# Redesigning a minibinder against a phosphoglycerate mutase family protein, one variant at a time

Target, a phosphoglycerate mutase family protein from Flavobacteriaceae (possibly one domain of it): MRTFLILMMGVLLMNCNTATPEIKDQTTTIYFIRHAEKDRSEPGEKNPSLTEKGLARAKRWSEIFKNITFNAIYSTDYTRTIETASPTAYTNNLDIIKYEPEELNTIEIFKKGYENVLVVGHSNTVPKLVNKLLKEDRYEDIEDNNNGNVYIVTLTNQEVVSVNLLTIK

Starting template, a 71-residue minibinder: MEEEFEEVSKEFRRRAGNKSDEEREKLKKKLGEKALKKIAAKTDLTKDQRDYVYLLGYRRAERVEKELKAQ

Predicted starting complex, target first:
């Protein structure tokens, strides 16, 4: 009985000595949204801005997120996605980090230890990014008339522990 | 900031009168810059915050322009 307890104490001490001292459970929540309503009045325009409705939705996102402190805000390099991110970036006192569609650097997000991250993208790329994190094809492309989805993905130690989809009208 | 954007609206309405589309575009940009300058004098802003404030001023003037064209 006592010999067994001494061995257990020795093992615990060795495990403590070999623990990675900078590693706590790292929890990151990533909020994925599509850009708000874009201007469709010029069919040949490849980089349209938001409509007034789109700007109102972008502002509404910042109000919805008002109780979240973001550590980083990512947007693709398009006028519509940057404008969608801008009110939330303003209230969080952050610059917007640009990323290539479908190429979000999640390794860098986890390395920096961010707790809350906003990612603004497109109807086809946002679900693909979420599915890549989930390691499954759960979500399809967002319908063209839907600008209200937010995918809330929570990861602990880089593994997904929760995913929720809300649609804000 | 809303006060600065209301001033953009009022100033564009006063000054847009007989101006061409090109002159109105210059005016919208100028008023966006003016609103940004006033707000940035009161608050430290990041680069992207400055761009957003400028956009809000520009789009406020553009809203007035659209109202005037619809009359």
């Amino acid at each position: 009985m006592r010999t067994f307890l001494i061995l257990m104490m020795g093992v615990l001490l060795m495990n403590c000595n070999t623990a990675t001292p900078e590693i706590k459970d790292q929890t990151t929540t990533i909020y994925f949204i599509r850009h708000a309503e874009k201007d469709r009045s010029e069919p040949g325009e490849k980089n349209p801005s938001l409509t007034e409705k789109g700007l109102a939705r972008a502002k509404r996102w910042s109000e919805i997120f008002k109780n979240i402190t973001f550590n980083a805000i990512y947007s693709t390099d398009y006028t519509r996605t940057i404008e969608t991110a801008s009110p939330t970036a303003y209230t969080n006192n952050l610059d917007i980090i640009k990323y290539e569609p479908e190429e979000l650097n999640t390794i860098e997000i986890f390395k920096k230890g961010y707790e809350n991250v906003l990612v603004v993208g497109h109807s086809n790329t946002v679900p693909k990014l979420v599915n890549k994190l989930l390691k499954e094809d759960r979500y399809e492309d967002i319908e063209d008339n839907n600008n209200g989805n937010v995918y809330i993905v929570t990861l602990t130690n880089q593994e997904v522990v929760s995913v929720n989809l809300l649609t804000i009208k | 900031m809303e006060e600065e954007f209301e001033e953009v609206s009022k100033e564009f309405r006063r000054r847009a009168g007989n101006k061409s589309d090109e002159e109105r575009e210059k005016l919208k940009k100028k008023l966006g810059e003016k609103a940004l300058k006033k707000i940035a004098a009161k608050t430290d802003l990041t680069k992207d915050q400055r761009d957003y404030v400028y956009l809000l001023g520009y789009r406020r003037a553009e809203r007035v322009e659209k109202e005037l064209k619809a009359q």

Every structure and every binding effect below was computed with a model, and none was measured in the lab.

## 1. R59K

R59 sat in the binder's helix 3. Its side chain hydrogen-bonded to the backbone of the target's L50, formed a salt bridge with the target's E52 and packed against the target's L55. The replacement kept the positive charge.

Carrying R59K, the binder formed a predicted interaction with the target much weaker than the template's, so the template stayed as it was. K59 kept only the packing on the target's L55. Lysine has a single charged amine where arginine has a broader, multi-nitrogen group, which probably explains why it couldn't cover both polar contacts.

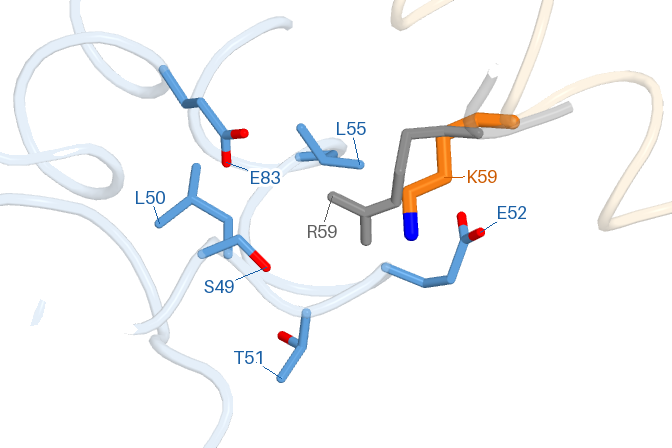
Close-up of R59K, with the old side chain in gray, the new one in orange and target residues S49, L50, T51, E52, L55 and E83 in blue. Dashes in these pictures mark polar contacts in a single prediction; the text goes by what most predictions agree on, which may be fewer bonds.

## 2. M1S + Q49N + V53A

All three residues lay against the target's Y90: M1 from the N-terminal loop, Q49 and V53 from helix 3. Q49 also used its side chain to hydrogen-bond to the backbone of Y90 and to N93. Each replacement was smaller than the original.

The three together rendered the binder far less potent, by prediction, at binding the target, and the template was kept. The model could not place the new side chains reliably. Less surface to cover Y90 is a likely factor, but the three effects can't be separated.

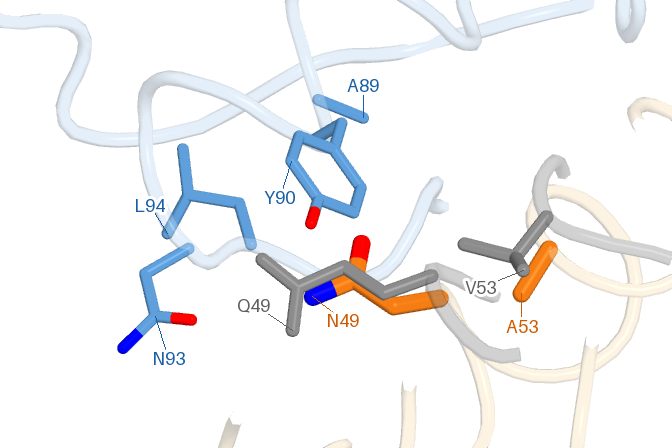
Close-up of Q49N and V53A, the variant laid onto the earlier design's pose, with target residues A89, Y90, N93 and L94.

## 3. D48H

D48, in helix 3, was a curious case. Its side chain hydrogen-bonded to the backbone of the target's I96, yet it also packed close to the target's D95, which carries the same negative charge. Histidine would remove that repulsion.

Predicted affinity class for D48H: severely compromised. The template was unchanged. H48 had no dependable position in the model, so its contacts can't be read. Histidine is bulkier than aspartate and lacks its carboxylate, and either difference could have cost the I96 bond.

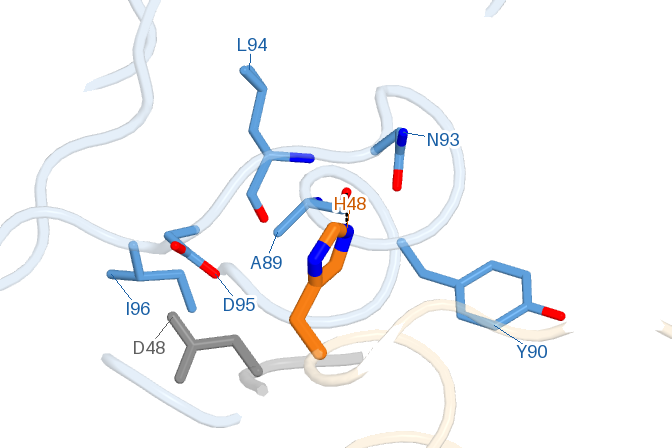
Close-up of D48H, with target residues A89, Y90, N93, L94, D95 and I96.

## 4. L55F

The binder's L55, in helix 3, packed against the target's E83. Phenylalanine is also hydrophobic, but larger, flat and aromatic.

Carrying L55F, the binder was predicted to interact with the target far more weakly than the template did, and the replacement was dropped. F55 came out without a trustworthy placement. Since the hydrophobic character was kept, the extra bulk is the likelier problem.

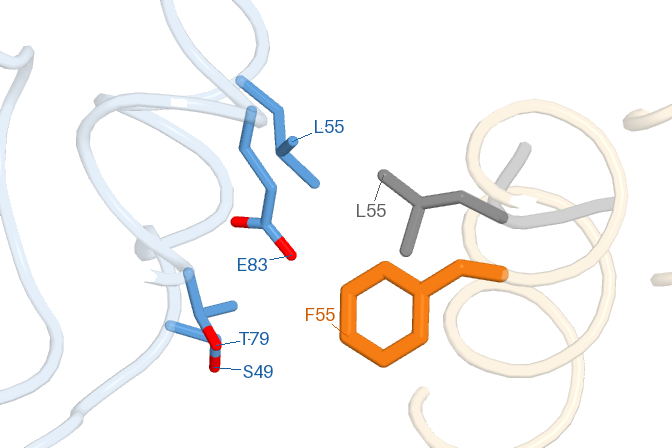
Close-up of L55F, with target residues S49, L55, T79 and E83.

## 5. Q49T + L55F + R63F

This variant changed three helix 3 positions. Q49 held the target's Y90 and N93, L55 packed on the target's E83, and R63 formed a salt bridge with the target's E52. R63F swapped a positive charge for a neutral aromatic ring.

The combination rendered the binder far less potent at binding the target in the model, and the template stood. None of the three new side chains could be positioned with confidence. L55F had already done heavy predicted damage alone, so this result says little about Q49T or R63F.

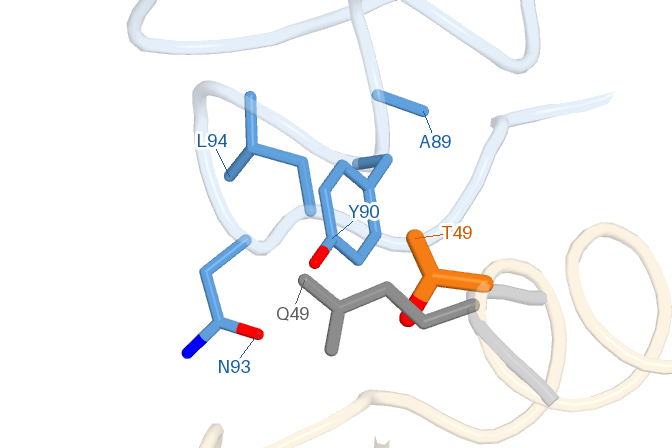
Close-up of Q49T, with target residues A89, Y90, N93 and L94.

## 6. R59W

Here R59 was replaced again, this time by a large aromatic residue. At stake were the hydrogen bond to the backbone of the target's L50, the salt bridge with E52 and the packing on the target's L55.

Predicted affinity class for R59W: severely compromised, with no change to the template. The model offered no reliable pose for W59. Tryptophan has no positive charge to pair with E52, which likely mattered.

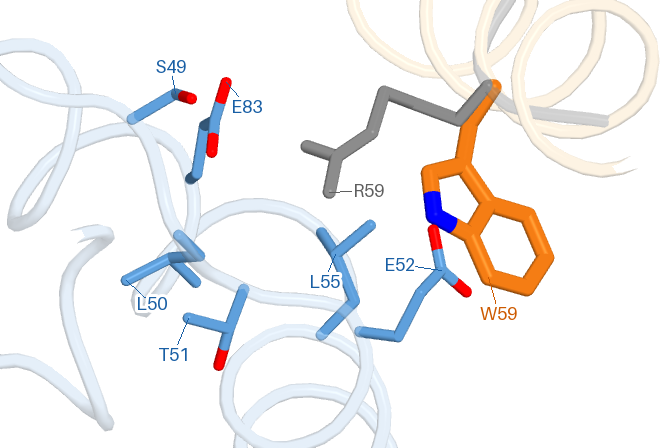
Close-up of R59W, the variant laid onto the earlier design's pose, with target residues S49, L50, T51, E52, L55 and E83.

## 7. E33K + A35L + D48T

E33 and A35, in helix 2, had no steady contact with the target. D48 had its side-chain bond to the backbone of I96 and its uneasy closeness to D95. Threonine is neutral but can still hydrogen-bond.

Carrying these three replacements, the binder formed a predicted interaction weaker than the template's, and they were not kept. Yet T48 looked well connected: it hydrogen-bonded to D95 and to the backbone of I96, and packed on both. The one loss was L45's packing on the target's Y90. The contacts at position 48 don't explain the drop, and the helix 2 replacements may have contributed.

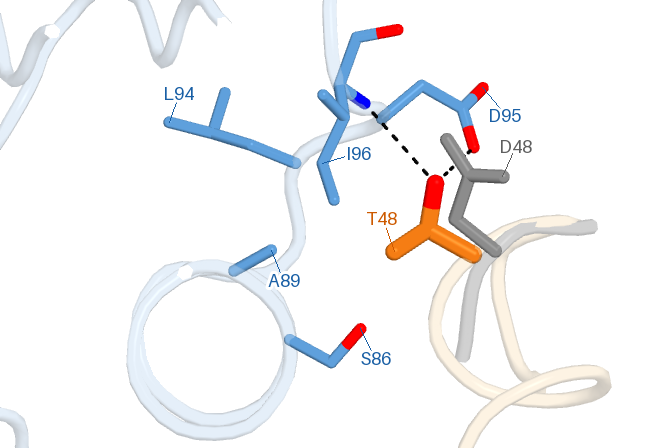
Close-up of D48T, with target residues S86, A89, L94, D95 and I96.

## 8. R13A

R13 sat in helix 1, with no steady contact with the target. Alanine removed a long, positively charged side chain.

R13A rendered the binder more potent at binding the target, according to the prediction, and it was carried forward into the template. A13 touched nothing on the target either, so the contacts don't account for the gain.

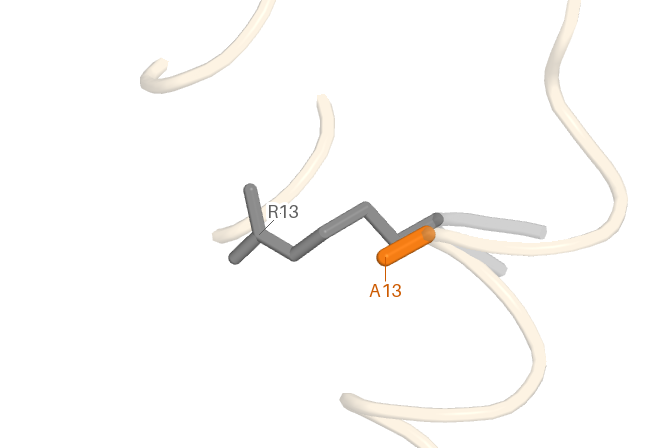
Close-up of R13A, where no target residue is close enough to be drawn.

## 9. D48T

This was D48T alone, on the template carrying R13A. D48 still hydrogen-bonded through its side chain to the backbone of I96, close to the like-charged D95.

Predicted affinity class for D48T: severely compromised, so D48 stayed. T48 hydrogen-bonded to D95 and packed on I96, but the side-chain bond to I96's backbone was gone. Elsewhere, L45 and V53 lost their packing on Y90, and R59 traded its salt bridge with E52 for one with E83. Those wider losses probably outweighed the relief of repulsion.

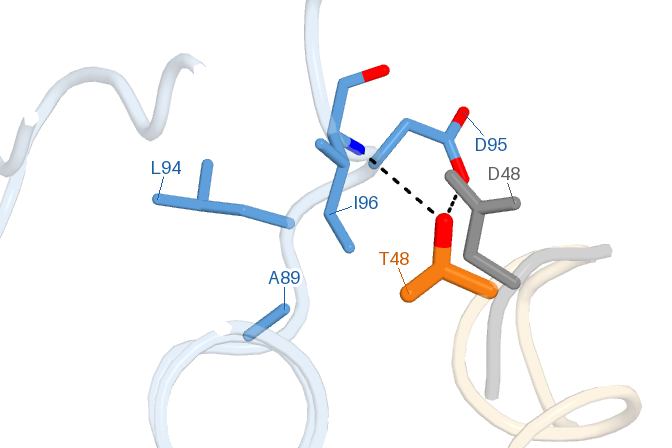
Close-up of D48T, with target residues A89, L94, D95 and I96.

## 10. D51N

D51, in helix 3, faced no steady target contact. Asparagine is nearly the same size but uncharged.

Carrying D51N, the binder formed a predicted interaction with the target stronger than the template's, and the replacement joined R13A in the template. N51 made no steady contact either, so the interface offers no direct explanation.

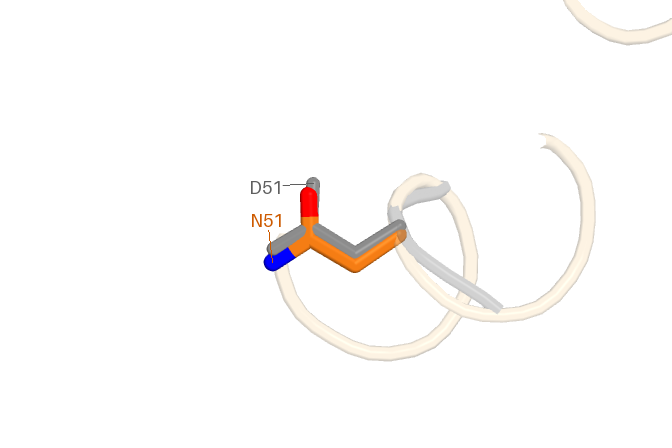
Close-up of D51N, where no target residue is close enough to be drawn.

## 11. D48T

The same replacement was tried on the template with R13A and D51N. D48 now also hydrogen-bonded to D95 through its own backbone and packed on both D95 and I96.

D48T again rendered the binder far less potent at binding the target, in the model's estimate, and the template was retained. T48 kept a side-chain bond to the backbone of I96 and gained one to D95, but the bond from its own backbone disappeared. So did L45's packing on Y90 and R59's salt bridge with E52. As before, the damage seemed to lie in the surrounding contacts more than at T48 itself.

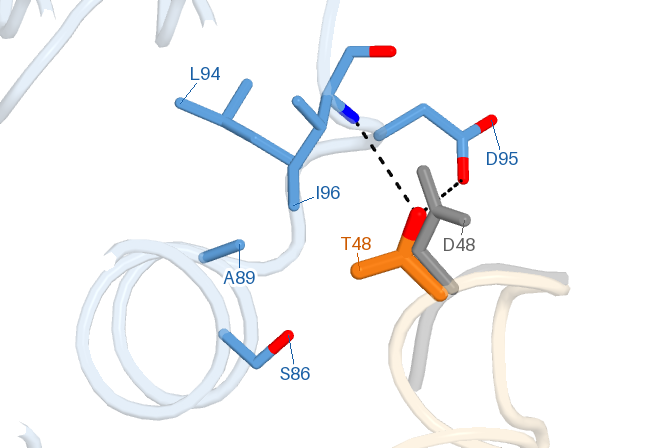
Close-up of D48T, with target residues S86, A89, L94, D95 and I96.

## 12. Y52W

Y52, in helix 3, packed against the target's S86, P87 and Y90. Tryptophan is aromatic too, but larger and without the hydroxyl.

Predicted affinity class for Y52W: severely compromised, leaving the template alone. W52 had no pose worth trusting. Aromaticity alone evidently wasn't enough in the model, and the larger ring system may simply not have fitted.

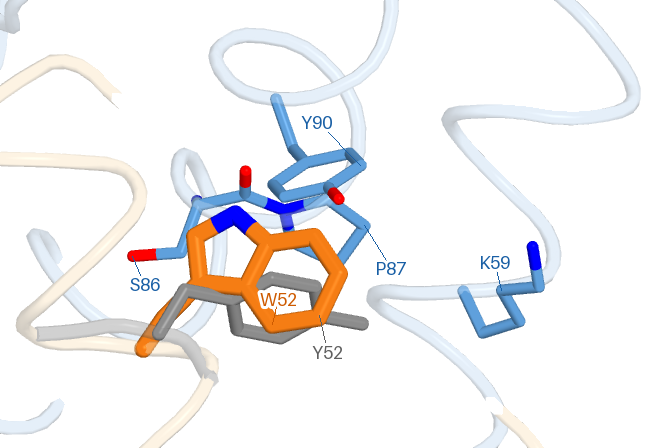
Close-up of Y52W, the variant laid onto the earlier design's pose, with target residues K59, S86, P87 and Y90.

## 13. I39V + L45M + R60A

I39 in helix 2 and R60 in helix 3 had no steady target contact. L45, in the loop before helix 3, packed on the target's Y90. Methionine is similarly hydrophobic but more flexible.

Carrying all three, the binder was predicted to interact with the target more strongly than the template did, and the set was carried forward. M45 made only slight contact with Y90, V39 and A60 made none with the target, and R63 gained packing on E52. No single replacement can be credited.

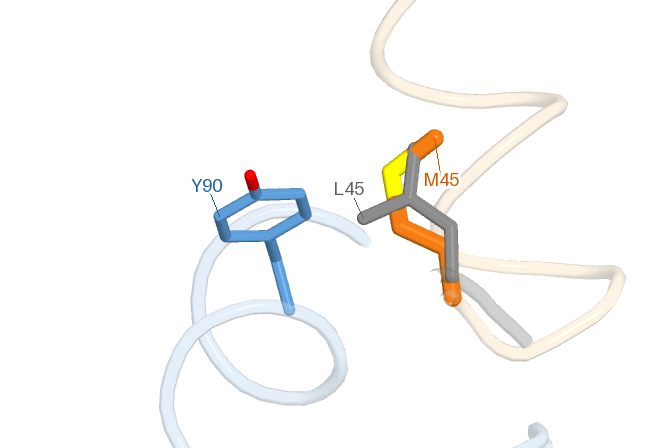
Close-up of L45M, with target residue Y90.

## 14. M1R

M1 packed on the target's Y90 from the N-terminal loop. Arginine is long as well, but charged.

M1R rendered the binder far less potent at binding the target, by prediction, and M1 was kept. R1 found no steady contact, and the hydrogen bonds from T46 and from K47's backbone to D95 were lost as well. A charged side chain is probably a poor substitute for a hydrophobic one against Y90.

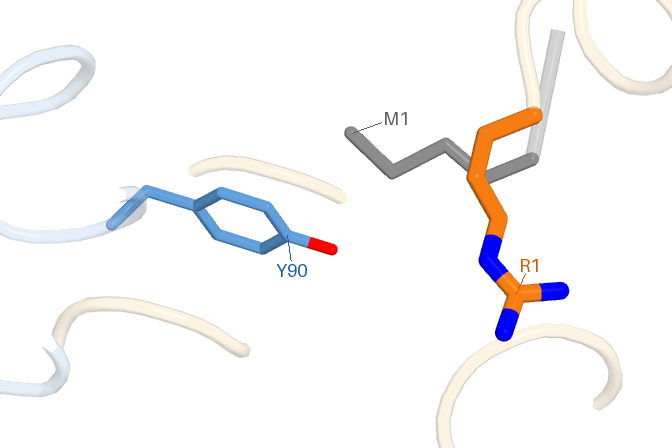
Close-up of M1R, with target residue Y90.

## 15. Q49R

Q49's side chain hydrogen-bonded to N93 and to the backbone of Y90, while also packing on Y90. Arginine is longer and positively charged.

Predicted affinity class for Q49R: severely compromised, so the template kept Q49. R49 still packed on Y90 and bonded to N93, and M45 and T46 gained packing on Y90 and D95. Lost were the bond to Y90's backbone and the one from K47's backbone to D95. Arginine's size and charge may have disturbed a spot that suited a neutral amide.

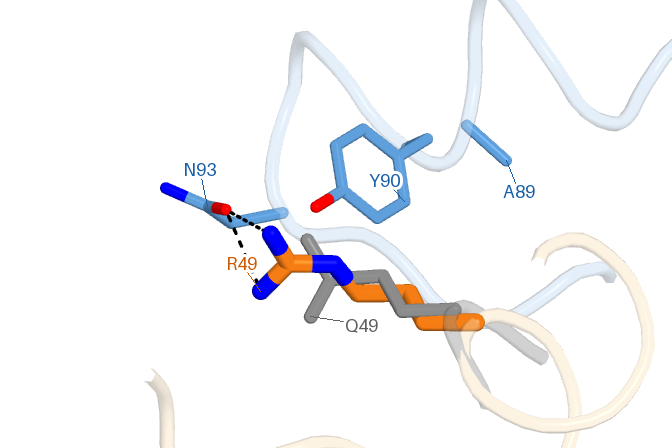
Close-up of Q49R, with target residues A89, Y90 and N93.

## 16. R59Y

R59 still held the backbone of the target's L50, the charge of E52 and the side of the target's L55. Tyrosine is aromatic and can hydrogen-bond, but is neutral.

Carrying R59Y, the binder formed a predicted interaction much weaker than the template's, and R59 remained. Y59 could not be placed convincingly. Losing the positive charge opposite E52 is again the likely cost.

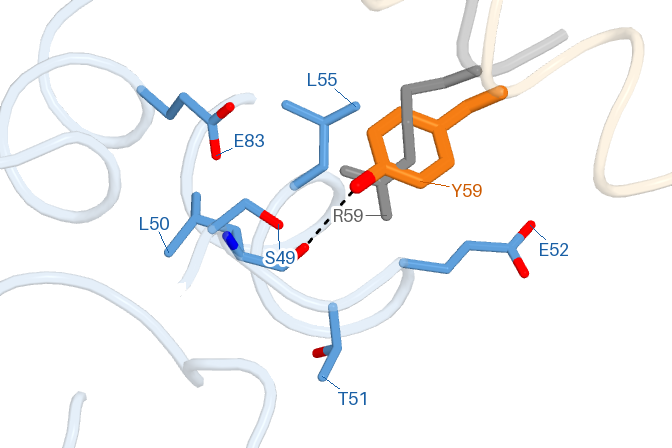
Close-up of R59Y, with target residues S49, L50, T51, E52, L55 and E83.

## 17. M1I + D48P + V53D

M1 and V53 packed on Y90, while D48 bonded to D95 through its backbone and to I96's backbone through its side chain. Proline has no backbone N–H to offer once in a chain, and V53D put a negative charge where a hydrophobic residue had been.

Together they rendered the binder far less potent at binding the target, as modelled, and the template stood. None of the new side chains had a reliable placement. Proline's missing hydrogen and the charge at 53 are both plausible culprits, but the variant can't separate them.

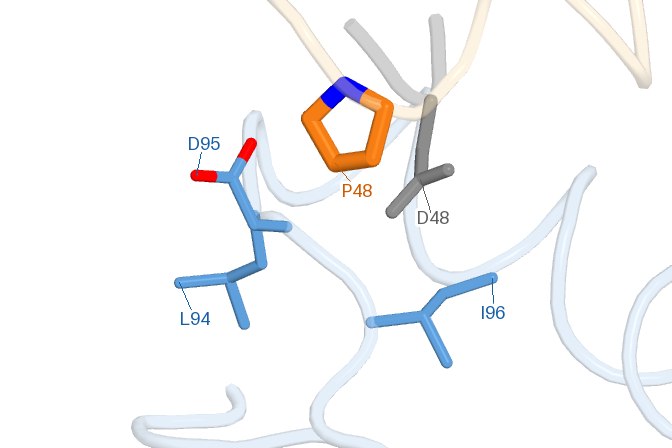
Close-up of D48P, with target residues L94, D95 and I96.

## The final design

The best design overall was the template from variant 13, carrying R13A, D51N, I39V, L45M and R60A. Its predicted binding was far better than the starting design's.

Final design: MEEEFEEVSKEFARRAGNKSDEEREKLKKKLGEKALKKVAAKTDMTKDQRNYVYLLGYRAAERVEKELKAQ

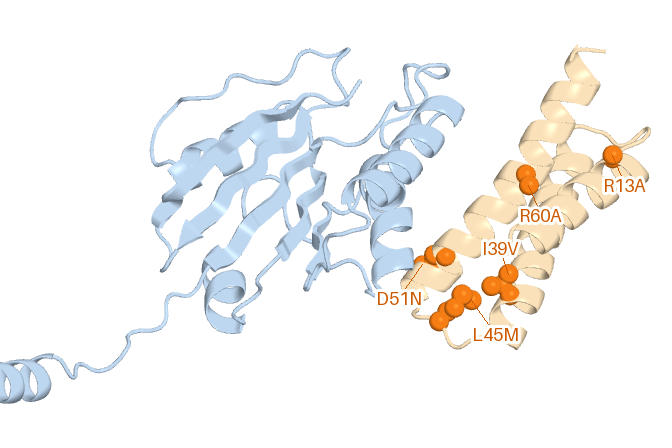
The whole final complex, with the target in pale blue, the binder in pale orange and the side chains that differ from the start as orange spheres.

## What this target wants from a binder

The predictions favor keeping helix 3 and the loop before it largely intact. Position 59 wants arginine: lysine, tryptophan and tyrosine were all predicted to be much worse opposite the target's L50 and E52. R63 also pairs with E52, though it was only changed in a combination.

Around the target's Y90, the predictions favor a hydrophobic residue at position 1, with arginine a poor choice, and tyrosine rather than tryptophan at 52. Glutamine suits 49, where arginine fared badly alone, and asparagine and threonine failed only in company. V53 looks worth keeping, but it was never tested alone. Leucine at 55 beats the bulkier phenylalanine beside E83.

Aspartate at 48 is the least intuitive lesson. Despite the nearby D95, removing its charge never helped, and both histidine and threonine alone were predicted to be much worse. Like charges in close range are a warning, not a verdict, when the same residue also holds the target's backbone.

The predicted gains came mostly from positions without steady target contact. R13A and D51N each helped alone, while I39V, L45M and R60A helped as a set, for reasons the contacts don't show. Such positions are worth exploring, while bulk, lost charge or several simultaneous changes in the helix 3 contact surface are best avoided.